# Minibinder mutations at the surface of a four helix bundle

A tyrosine on one helix of a bacterial four helix bundle protein offers a binder both an aromatic ring to rest against and a hydroxyl to hydrogen bond with. The site around it mixes nonpolar side chains with charged ones. This protein is the target of the 83-residue minibinder described here.

Target sequence: MATWTRFEELDAWKKARELNKRVYRLTRQPPMSKDYGLCDQMRRSSLSVMCNIAEGFERGSRNEFIQFLGYAKGSAGEVRAQLVAAIDAPYIDEATFEEMTALAVQVGQVIAGLIRYLQRSGIRGPRHQTFADAE

Starting binder sequence: MTAEEIVEKIKKQIEKVKDGSAHELVKAMLIVRRNKEILTKEAIDEVIEAIREKIKKLNDEVNKEVFEDLIKRLKALKRKKAQ

The two are predicted to dock like this:
Amino acid sequence: MATWTRFEELDAWKKARELNKRVYRLTRQPPMSKDYGLCDQMRRSSLSVMCNIAEGFERGSRNEFIQFLGYAKGSAGEVRAQLVAAIDAPYIDEATFEEMTALAVQVGQVIAGLIRYLQRSGIRGPRHQTFADAE
Amino acid sequence: MTAEEIVEKIKKQIEKVKDGSAHELVKAMLIVRRNKEILTKEAIDEVIEAIREKIKKLNDEVNKEVFEDLIKRLKALKRKKAQ
Repeated sequence: MATWTRFEELDAWKKARELNKRVYRLTRQPPMSKDYGLCDQMRRSSLSVMCNIAEGFERGSRNEFIQFLGYAKGSAGEVRAQLVAAIDAPYIDEATFEEMTALAVQVGQVIAGLIRYLQRSGIRGPRHQTFADAE
Repeated sequence: MTAEEIVEKIKKQIEKVKDGSAHELVKAMLIVRRNKEILTKEAIDEVIEAIREKIKKLNDEVNKEVFEDLIKRLKALKRKKAQ
């Protein structure tokens, strides 16, 4: 049984929030801030990580939670791709690229770990709990 | 649930948003996302105004900017609505 009662307690969500803060600060700074299209896409992708984790949690079933965690992991991957575009432009230096990419990779890794945990839990206890189940 | 009831639910969630916290903001965004079909142009305008009033009370720059981006998305949603 998961010990979480709110999505903001999840390490995956906390890490996604850290990524989102860094993306917003990064996309505020010139010259990158002048590429409105890239900035909008990157902000949207980092917010989607947070929102998909939260939505999966709030849906209340393990299978739906796993599905939305997959979407969140995909959104973290989008941020990684957008960072490549940012260094290729160039808008950011190599140090910033490496730091931001490491954070986005860490987000994906924490999400993947949570998915594996939930999959193992489903194998051991196949039936859904109806109430009080805070998956 | 009517558009008016959904707007009141969103407004209550917006009022809970605090500096340094993003989870209440994300909850508001989820209510909007789940109810896009029901929200009328008028309901969207009410949500936008509630967000604008909340921004005035916040000091956290990231939360303010996320709310500003939400306003942009709500305006785009409003533009796509048929009368």

All structures and changes in binding below are computed, and none has been checked by measurement.

At the start, binder helix 4 lies across that tyrosine, target Tyr24, and reaches target Leu47 and several arginines. Binder helix 2 runs from target Phe7 and Trp13 to target Cys51 and Glu55. Each mutant is made from the baseline, the best design up to that point, and is compared with it.

## The contacts at target Glu55 and Leu47

Given Leu30Lys and Val66Leu together, the mutant is expected to fall far short of the baseline in binding. Binder Leu30 rests against target Ala54 and Glu55, while binder Val66 sits against target Tyr24 and Leu47. The mutant cannot be placed reliably on the target. A charge at one packing position or extra bulk at the other could be responsible, and this pair does not separate them.

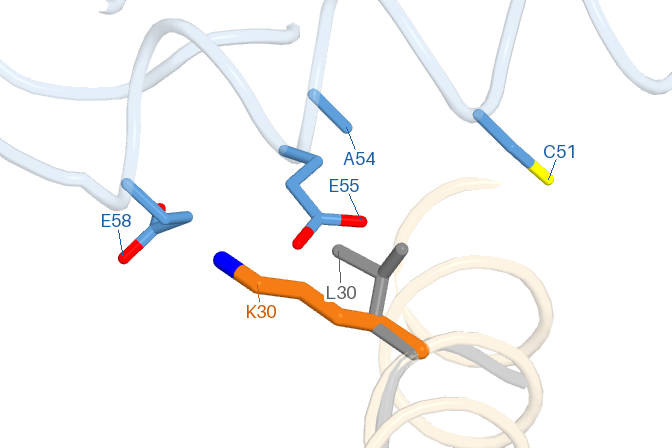
Leu30Lys, laid onto the baseline pose, with the old side chain in gray, the new one in orange and target Cys51, Ala54, Glu55 and Glu58 in blue. Dashes in these pictures mark polar contacts in a single prediction; only those that persist from model to model count as bonds in the text.

For Arg33Asn, predicted binding is much lower. Binder Arg33, on helix 2, forms a salt bridge with target Glu55, and no dependable complex emerges once it is replaced. Asparagine is neutral and much shorter, so it probably lacks both the charge and the reach that this pairing needs.

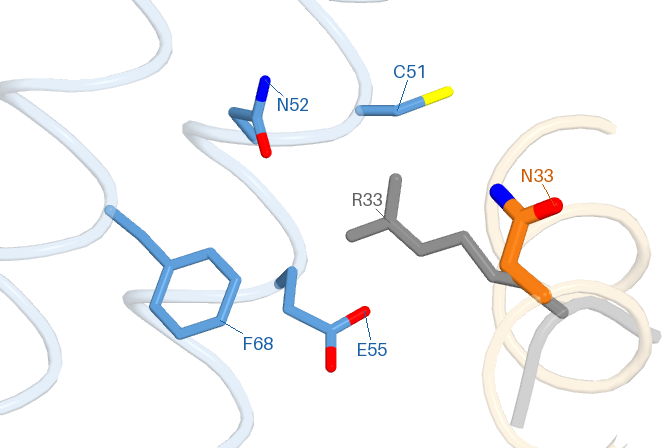
Arg33Asn, with target Cys51, Asn52, Glu55 and Phe68.

## Binder helix 4 beside target Asp40 and Arg44

Against the baseline, the Arg73Trp mutant wins on predicted affinity by a wide margin. Binder Arg73 lies against target Arg44, putting like charges close together. Tryptophan keeps contact with that arginine, extends to target Leu47 and hydrogen bonds to target Asp40. Elsewhere, binder Val26 gains contact with target Met50, and binder Lys72 forms a salt bridge with target Asp40.

The likely explanation is that the indole removes a repulsion while supplying a broad packing surface and an NH donor. Arg73Trp is carried forward in the new baseline.

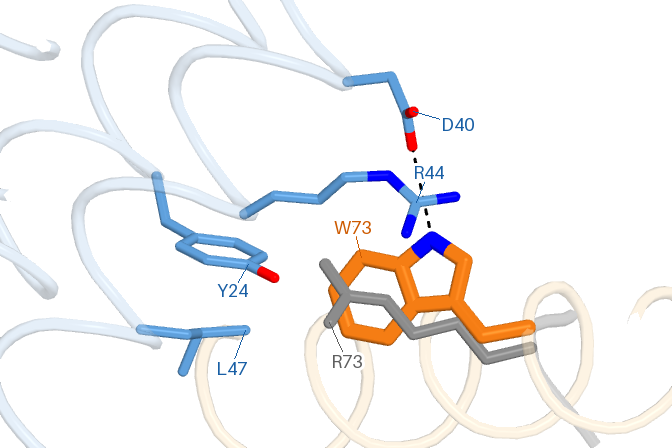
Arg73Trp, with target Tyr24, Asp40, Arg44 and Leu47.

Next door is Lys72Ala. It is predicted to leave binding about the same. Alanine cannot keep the lysine's salt bridge to target Asp40 and has no lasting contact of its own. The bridge may therefore be dispensable, although the binder is also modelled in a different position, which blurs the comparison. The baseline keeps Lys72.

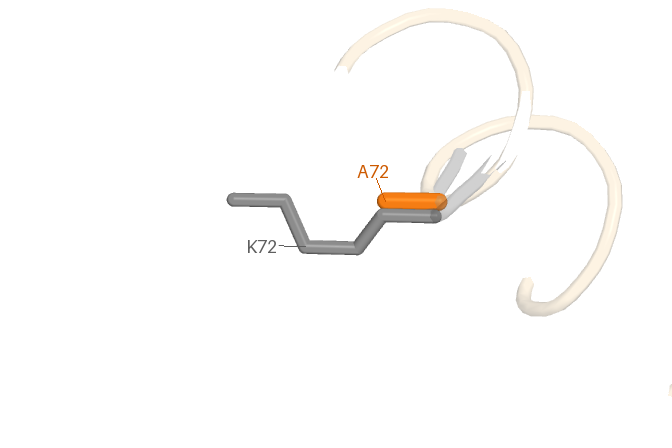
Lys72Ala, with the baseline binder laid onto the mutant's pose and no target residue near enough to draw.

## The nonpolar middle of the interface

In the modelled complex, the Val66Glu mutant binds far less favorably than the baseline. Binder Val66 meets the ring of target Tyr24 and the hydrocarbon side chain of target Leu47. With glutamate there, the binder finds no convincing placement, plausibly because a carboxylate would have to shed water to sit against nonpolar neighbors.

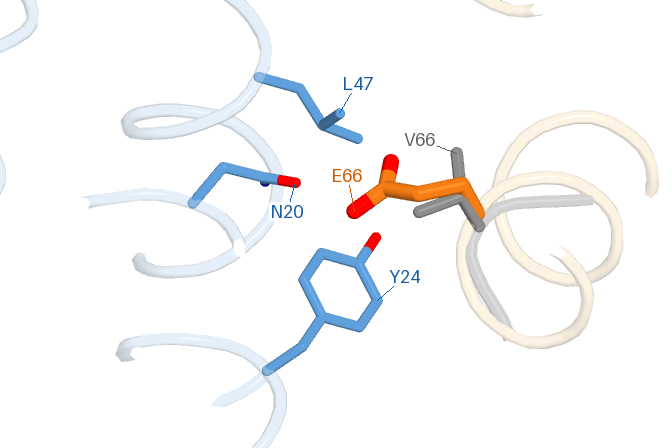
Val66Glu, laid onto the baseline pose, with target Asn20, Tyr24 and Leu47.

By prediction, Val26Met with Leu30Glu appears to compromise binding severely. In the baseline, binder Val26 nestles against target Trp13, Met50 and Cys51, and binder Leu30 covers target Cys51, Ala54 and Glu55. The mutant's position is too uncertain to assign contacts. Methionine may crowd the first patch and glutamate may repel target Glu55, but neither mutation can be blamed individually.

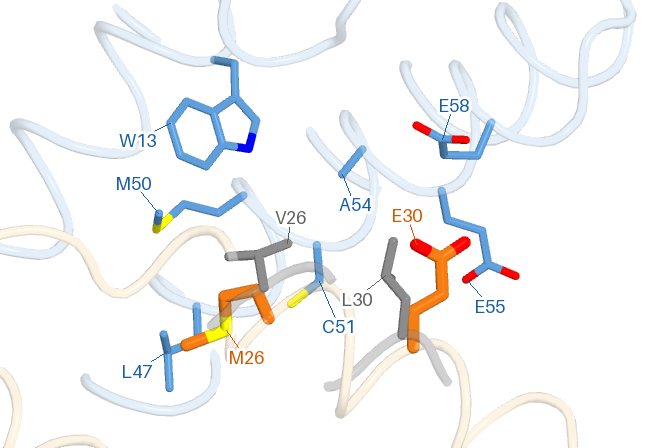
Val26Met and Leu30Glu, laid onto the baseline pose, with target residues including Trp13, Met50, Cys51, Ala54 and Glu55.

Given Val66Gln, the mutant is expected to bind much more weakly than the baseline. Glutamine stays against target Tyr24 and adds a hydrogen bond to target Asn20, but gives up valine's contact with target Leu47. The new bond apparently does not pay for the lost packing, perhaps because an amide can hydrogen bond just as well with water.

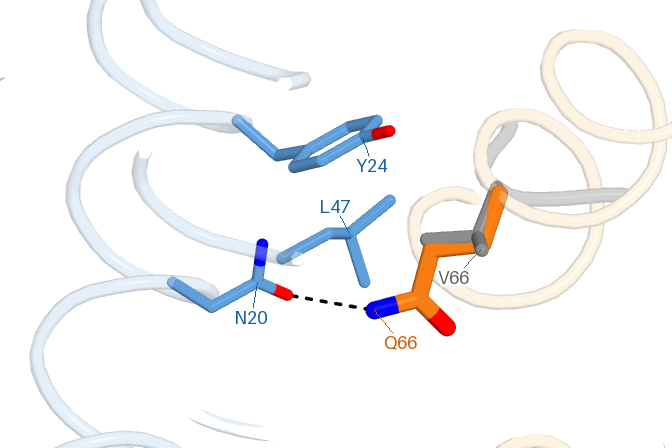
Val66Gln, with target Asn20, Tyr24 and Leu47.

For Val66Thr, computed binding is lower. Threonine keeps the contact with target Leu47 and loses the one with target Tyr24, while binder His23 comes away from target Trp13. Threonine has nearly the shape of valine, with a hydroxyl replacing one methyl. That resemblance may explain why it costs less than glutamate or glutamine, and its polarity why it still costs something.

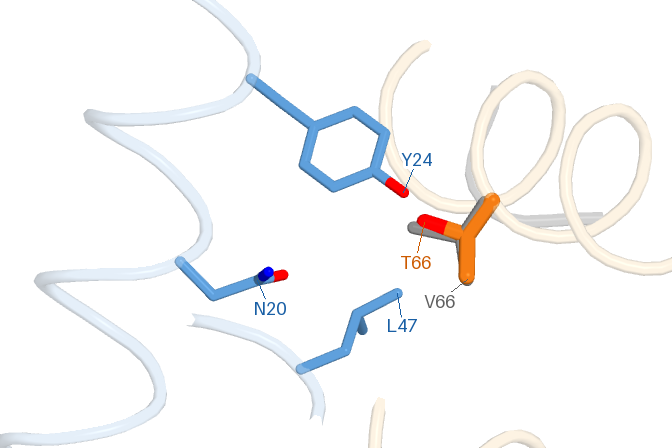
Val66Thr, with target Asn20, Tyr24 and Leu47.

Against the baseline, Val66Leu alone loses heavily on predicted affinity. The binder shifts, and its residue 66 leaves target Tyr24 and Leu47 for target Arg80 and Val105. Since leucine is also nonpolar, the original spot seems to select for valine's compact, beta-branched shape as well as its chemistry.

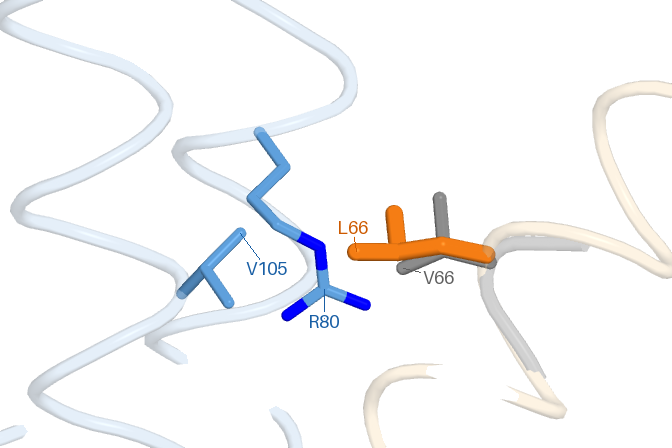
Val66Leu, with the baseline binder laid onto the mutant's pose beside target Arg80 and Val105.

Consider Ala22Arg, near the start of binder helix 2. It is predicted to hurt binding badly. The alanine methyl tucks against target Trp13 and Arg17, whereas the mutant yields no trustworthy arrangement. Arginine is probably too long for this close approach, and it would bring a positive charge next to target Arg17.

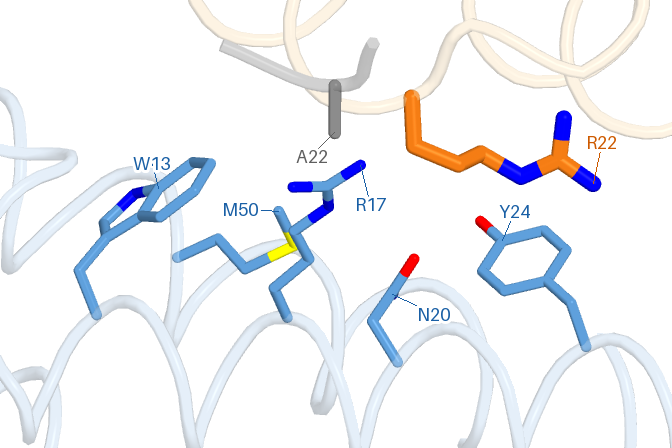
Ala22Arg, with target Trp13, Arg17, Asn20, Tyr24 and Met50.

When modelled with the target, the Leu30Arg mutant binds far less favorably than the baseline. Leucine's contacts with target Cys51, Ala54 and Glu55 give way to a different pose, in which the arginine lies against target Glu98 and forms a salt bridge with it. Binder position 30 thus seems to need nonpolar packing despite the acidic residue nearby. The paired mutants carrying lysine or glutamate here fit that reading, though they do not prove it.

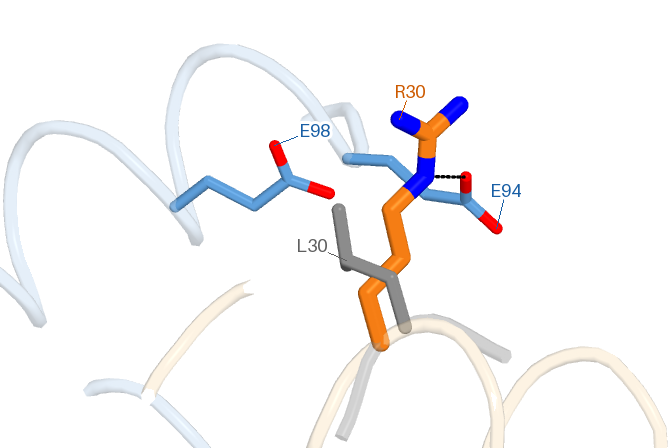
Leu30Arg, with the baseline binder laid onto the mutant's pose beside target Glu94 and Glu98.

## Binder helix 2 and the loop before it

In the predictions, Ser21Phe appears to be roughly neutral for binding. Binder Ser21 sits in a loop and only grazes target Arg17. The mutant adopts another pose, where phenylalanine just brushes target Gln109. Neither side chain makes a substantial contact, and the baseline keeps serine.

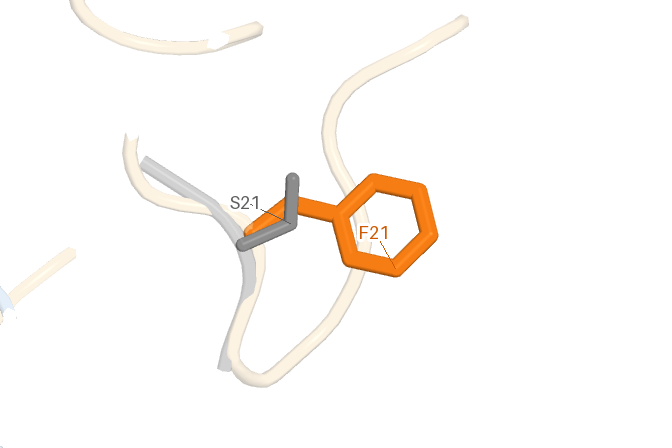
Ser21Phe, with the baseline binder laid onto the mutant's pose and no target residue near enough to draw.

Given Ala28Val and Met29Phe, the mutant is expected to surpass the baseline in binding. Binder residue 28 has no persistent target contact as either alanine or valine. Binder Phe29 meets target Leu47 and Cys51, just as methionine does. A rigid ring may fill that space better than a flexible chain, but an indirect effect of Val28 cannot be excluded, so the gain belongs to the pair. Both mutations join the baseline.

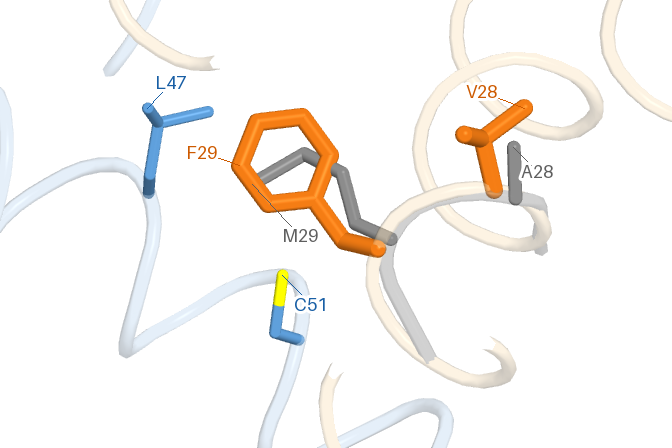
Ala28Val and Met29Phe, with target Leu47 and Cys51.

For Ser21Glu, predicted binding is higher. In this baseline binder Ser21 has no stable contact with the target, while glutamate lightly touches target Arg17. Binder Val62 also picks up a contact with target Lys21. Attraction to the arginine is a plausible contribution that phenylalanine could not offer, but no salt bridge is seen and the contacts only partly explain the gain. Ser21Glu is carried forward.

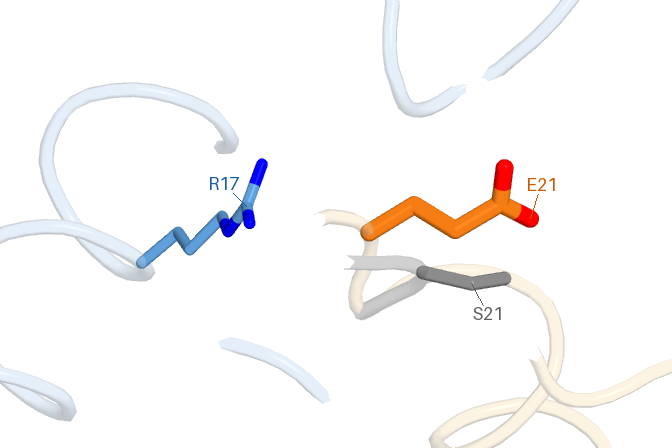
Ser21Glu, with target Arg17.

## The edges at target Arg28 and Glu8

Against the baseline, the Glu65Val mutant loses a great deal of predicted affinity. Binder Glu65, on helix 4, lies along target Tyr24 and forms a salt bridge with target Arg28. The valine mutant has no well-defined place on the target. A short, neutral side chain cannot make that bridge, which probably explains why the valine that suits binder position 66 does poorly one residue away.

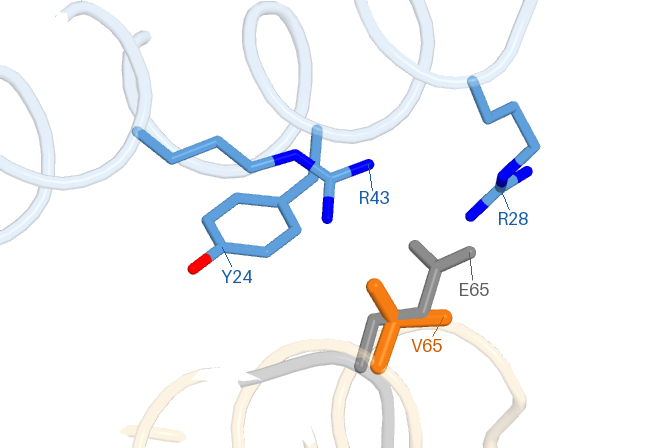
Glu65Val, laid onto the baseline pose, with target Tyr24, Arg28 and Arg43.

Take His23Glu together with Val66Thr. The combination is predicted to hurt binding. Binder Glu23 retains histidine's contacts with target Phe7, Glu8 and Trp13, but places a negative charge near target Glu8. Binder Thr66 here touches both target Tyr24 and Leu47, as valine does, while binder Val62 loses target Lys21. Charge repulsion and the added hydroxyl could each contribute.

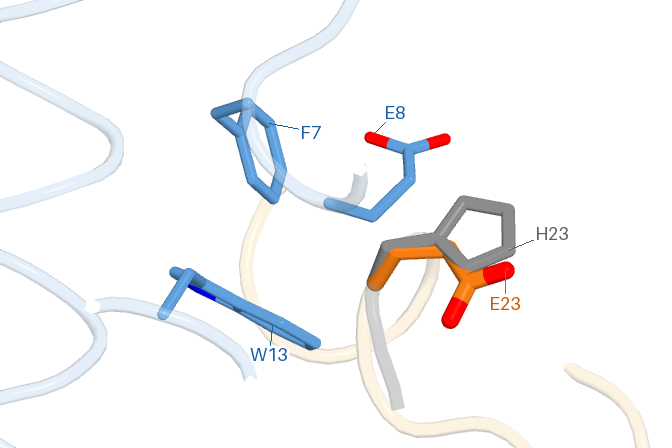
His23Glu in the paired mutant, with target Phe7, Glu8 and Trp13.

In the computed complex, the mutant with His23Glu alone binds less favorably than the baseline. Glutamate again meets the same target residues as histidine, Phe7, Glu8 and Trp13, so repulsion from target Glu8 is a likely cause. Histidine's ring may also suit the aromatic neighbors better. This mutation is enough to lower predicted binding without Val66Thr, and the baseline keeps His23.

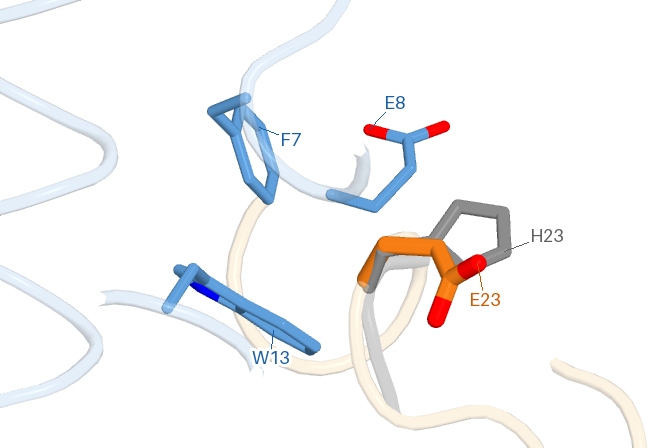
His23Glu alone, with target Phe7, Glu8 and Trp13.

## The whole interface

The best design of the series carries Ser21Glu, Ala28Val, Met29Phe and Arg73Trp. It is predicted to bind far better than the starting binder, and its interface is modelled with confidence.

Final binder sequence: MTAEEIVEKIKKQIEKVKDGEAHELVKVFLIVRRNKEILTKEAIDEVIEAIREKIKKLNDEVNKEVFEDLIKWLKALKRKKAQ

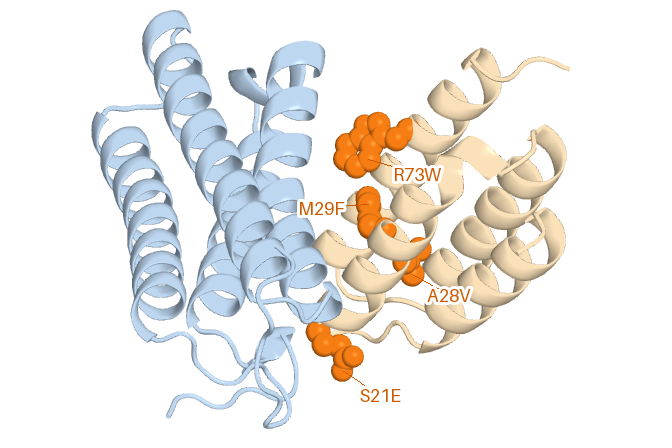
The final complex, with the target in pale blue, the binder in pale orange and the side chains that differ from the start as orange spheres.

The predictions favor a closely fitted nonpolar center. Binder position 66 does best with valine against target Tyr24 and Leu47, ahead of both polar and larger replacements. On binder helix 2, the favored arrangement has a small Ala22 beside target Trp13 and Arg17, with Val26, Phe29 and Leu30 around target Cys51. Binder Phe29 is supported only in company with Val28. At binder position 73, tryptophan is strongly preferred to arginine, lying against target Arg44 and Leu47 and hydrogen bonding to target Asp40.

Around that center, the predictions favor complementary charges: binder Arg33 for target Glu55, binder Glu65 for target Arg28 and, more loosely, binder Glu21 near target Arg17. The salt bridge from binder Lys72 appears optional, and histidine is preferred to glutamate at binder position 23. They argue against like charges facing target Arg44 or Glu8, a long basic side chain at binder position 22, and any exchange of the snug packing at binder positions 30 and 66 for a charge or a hydrogen bond.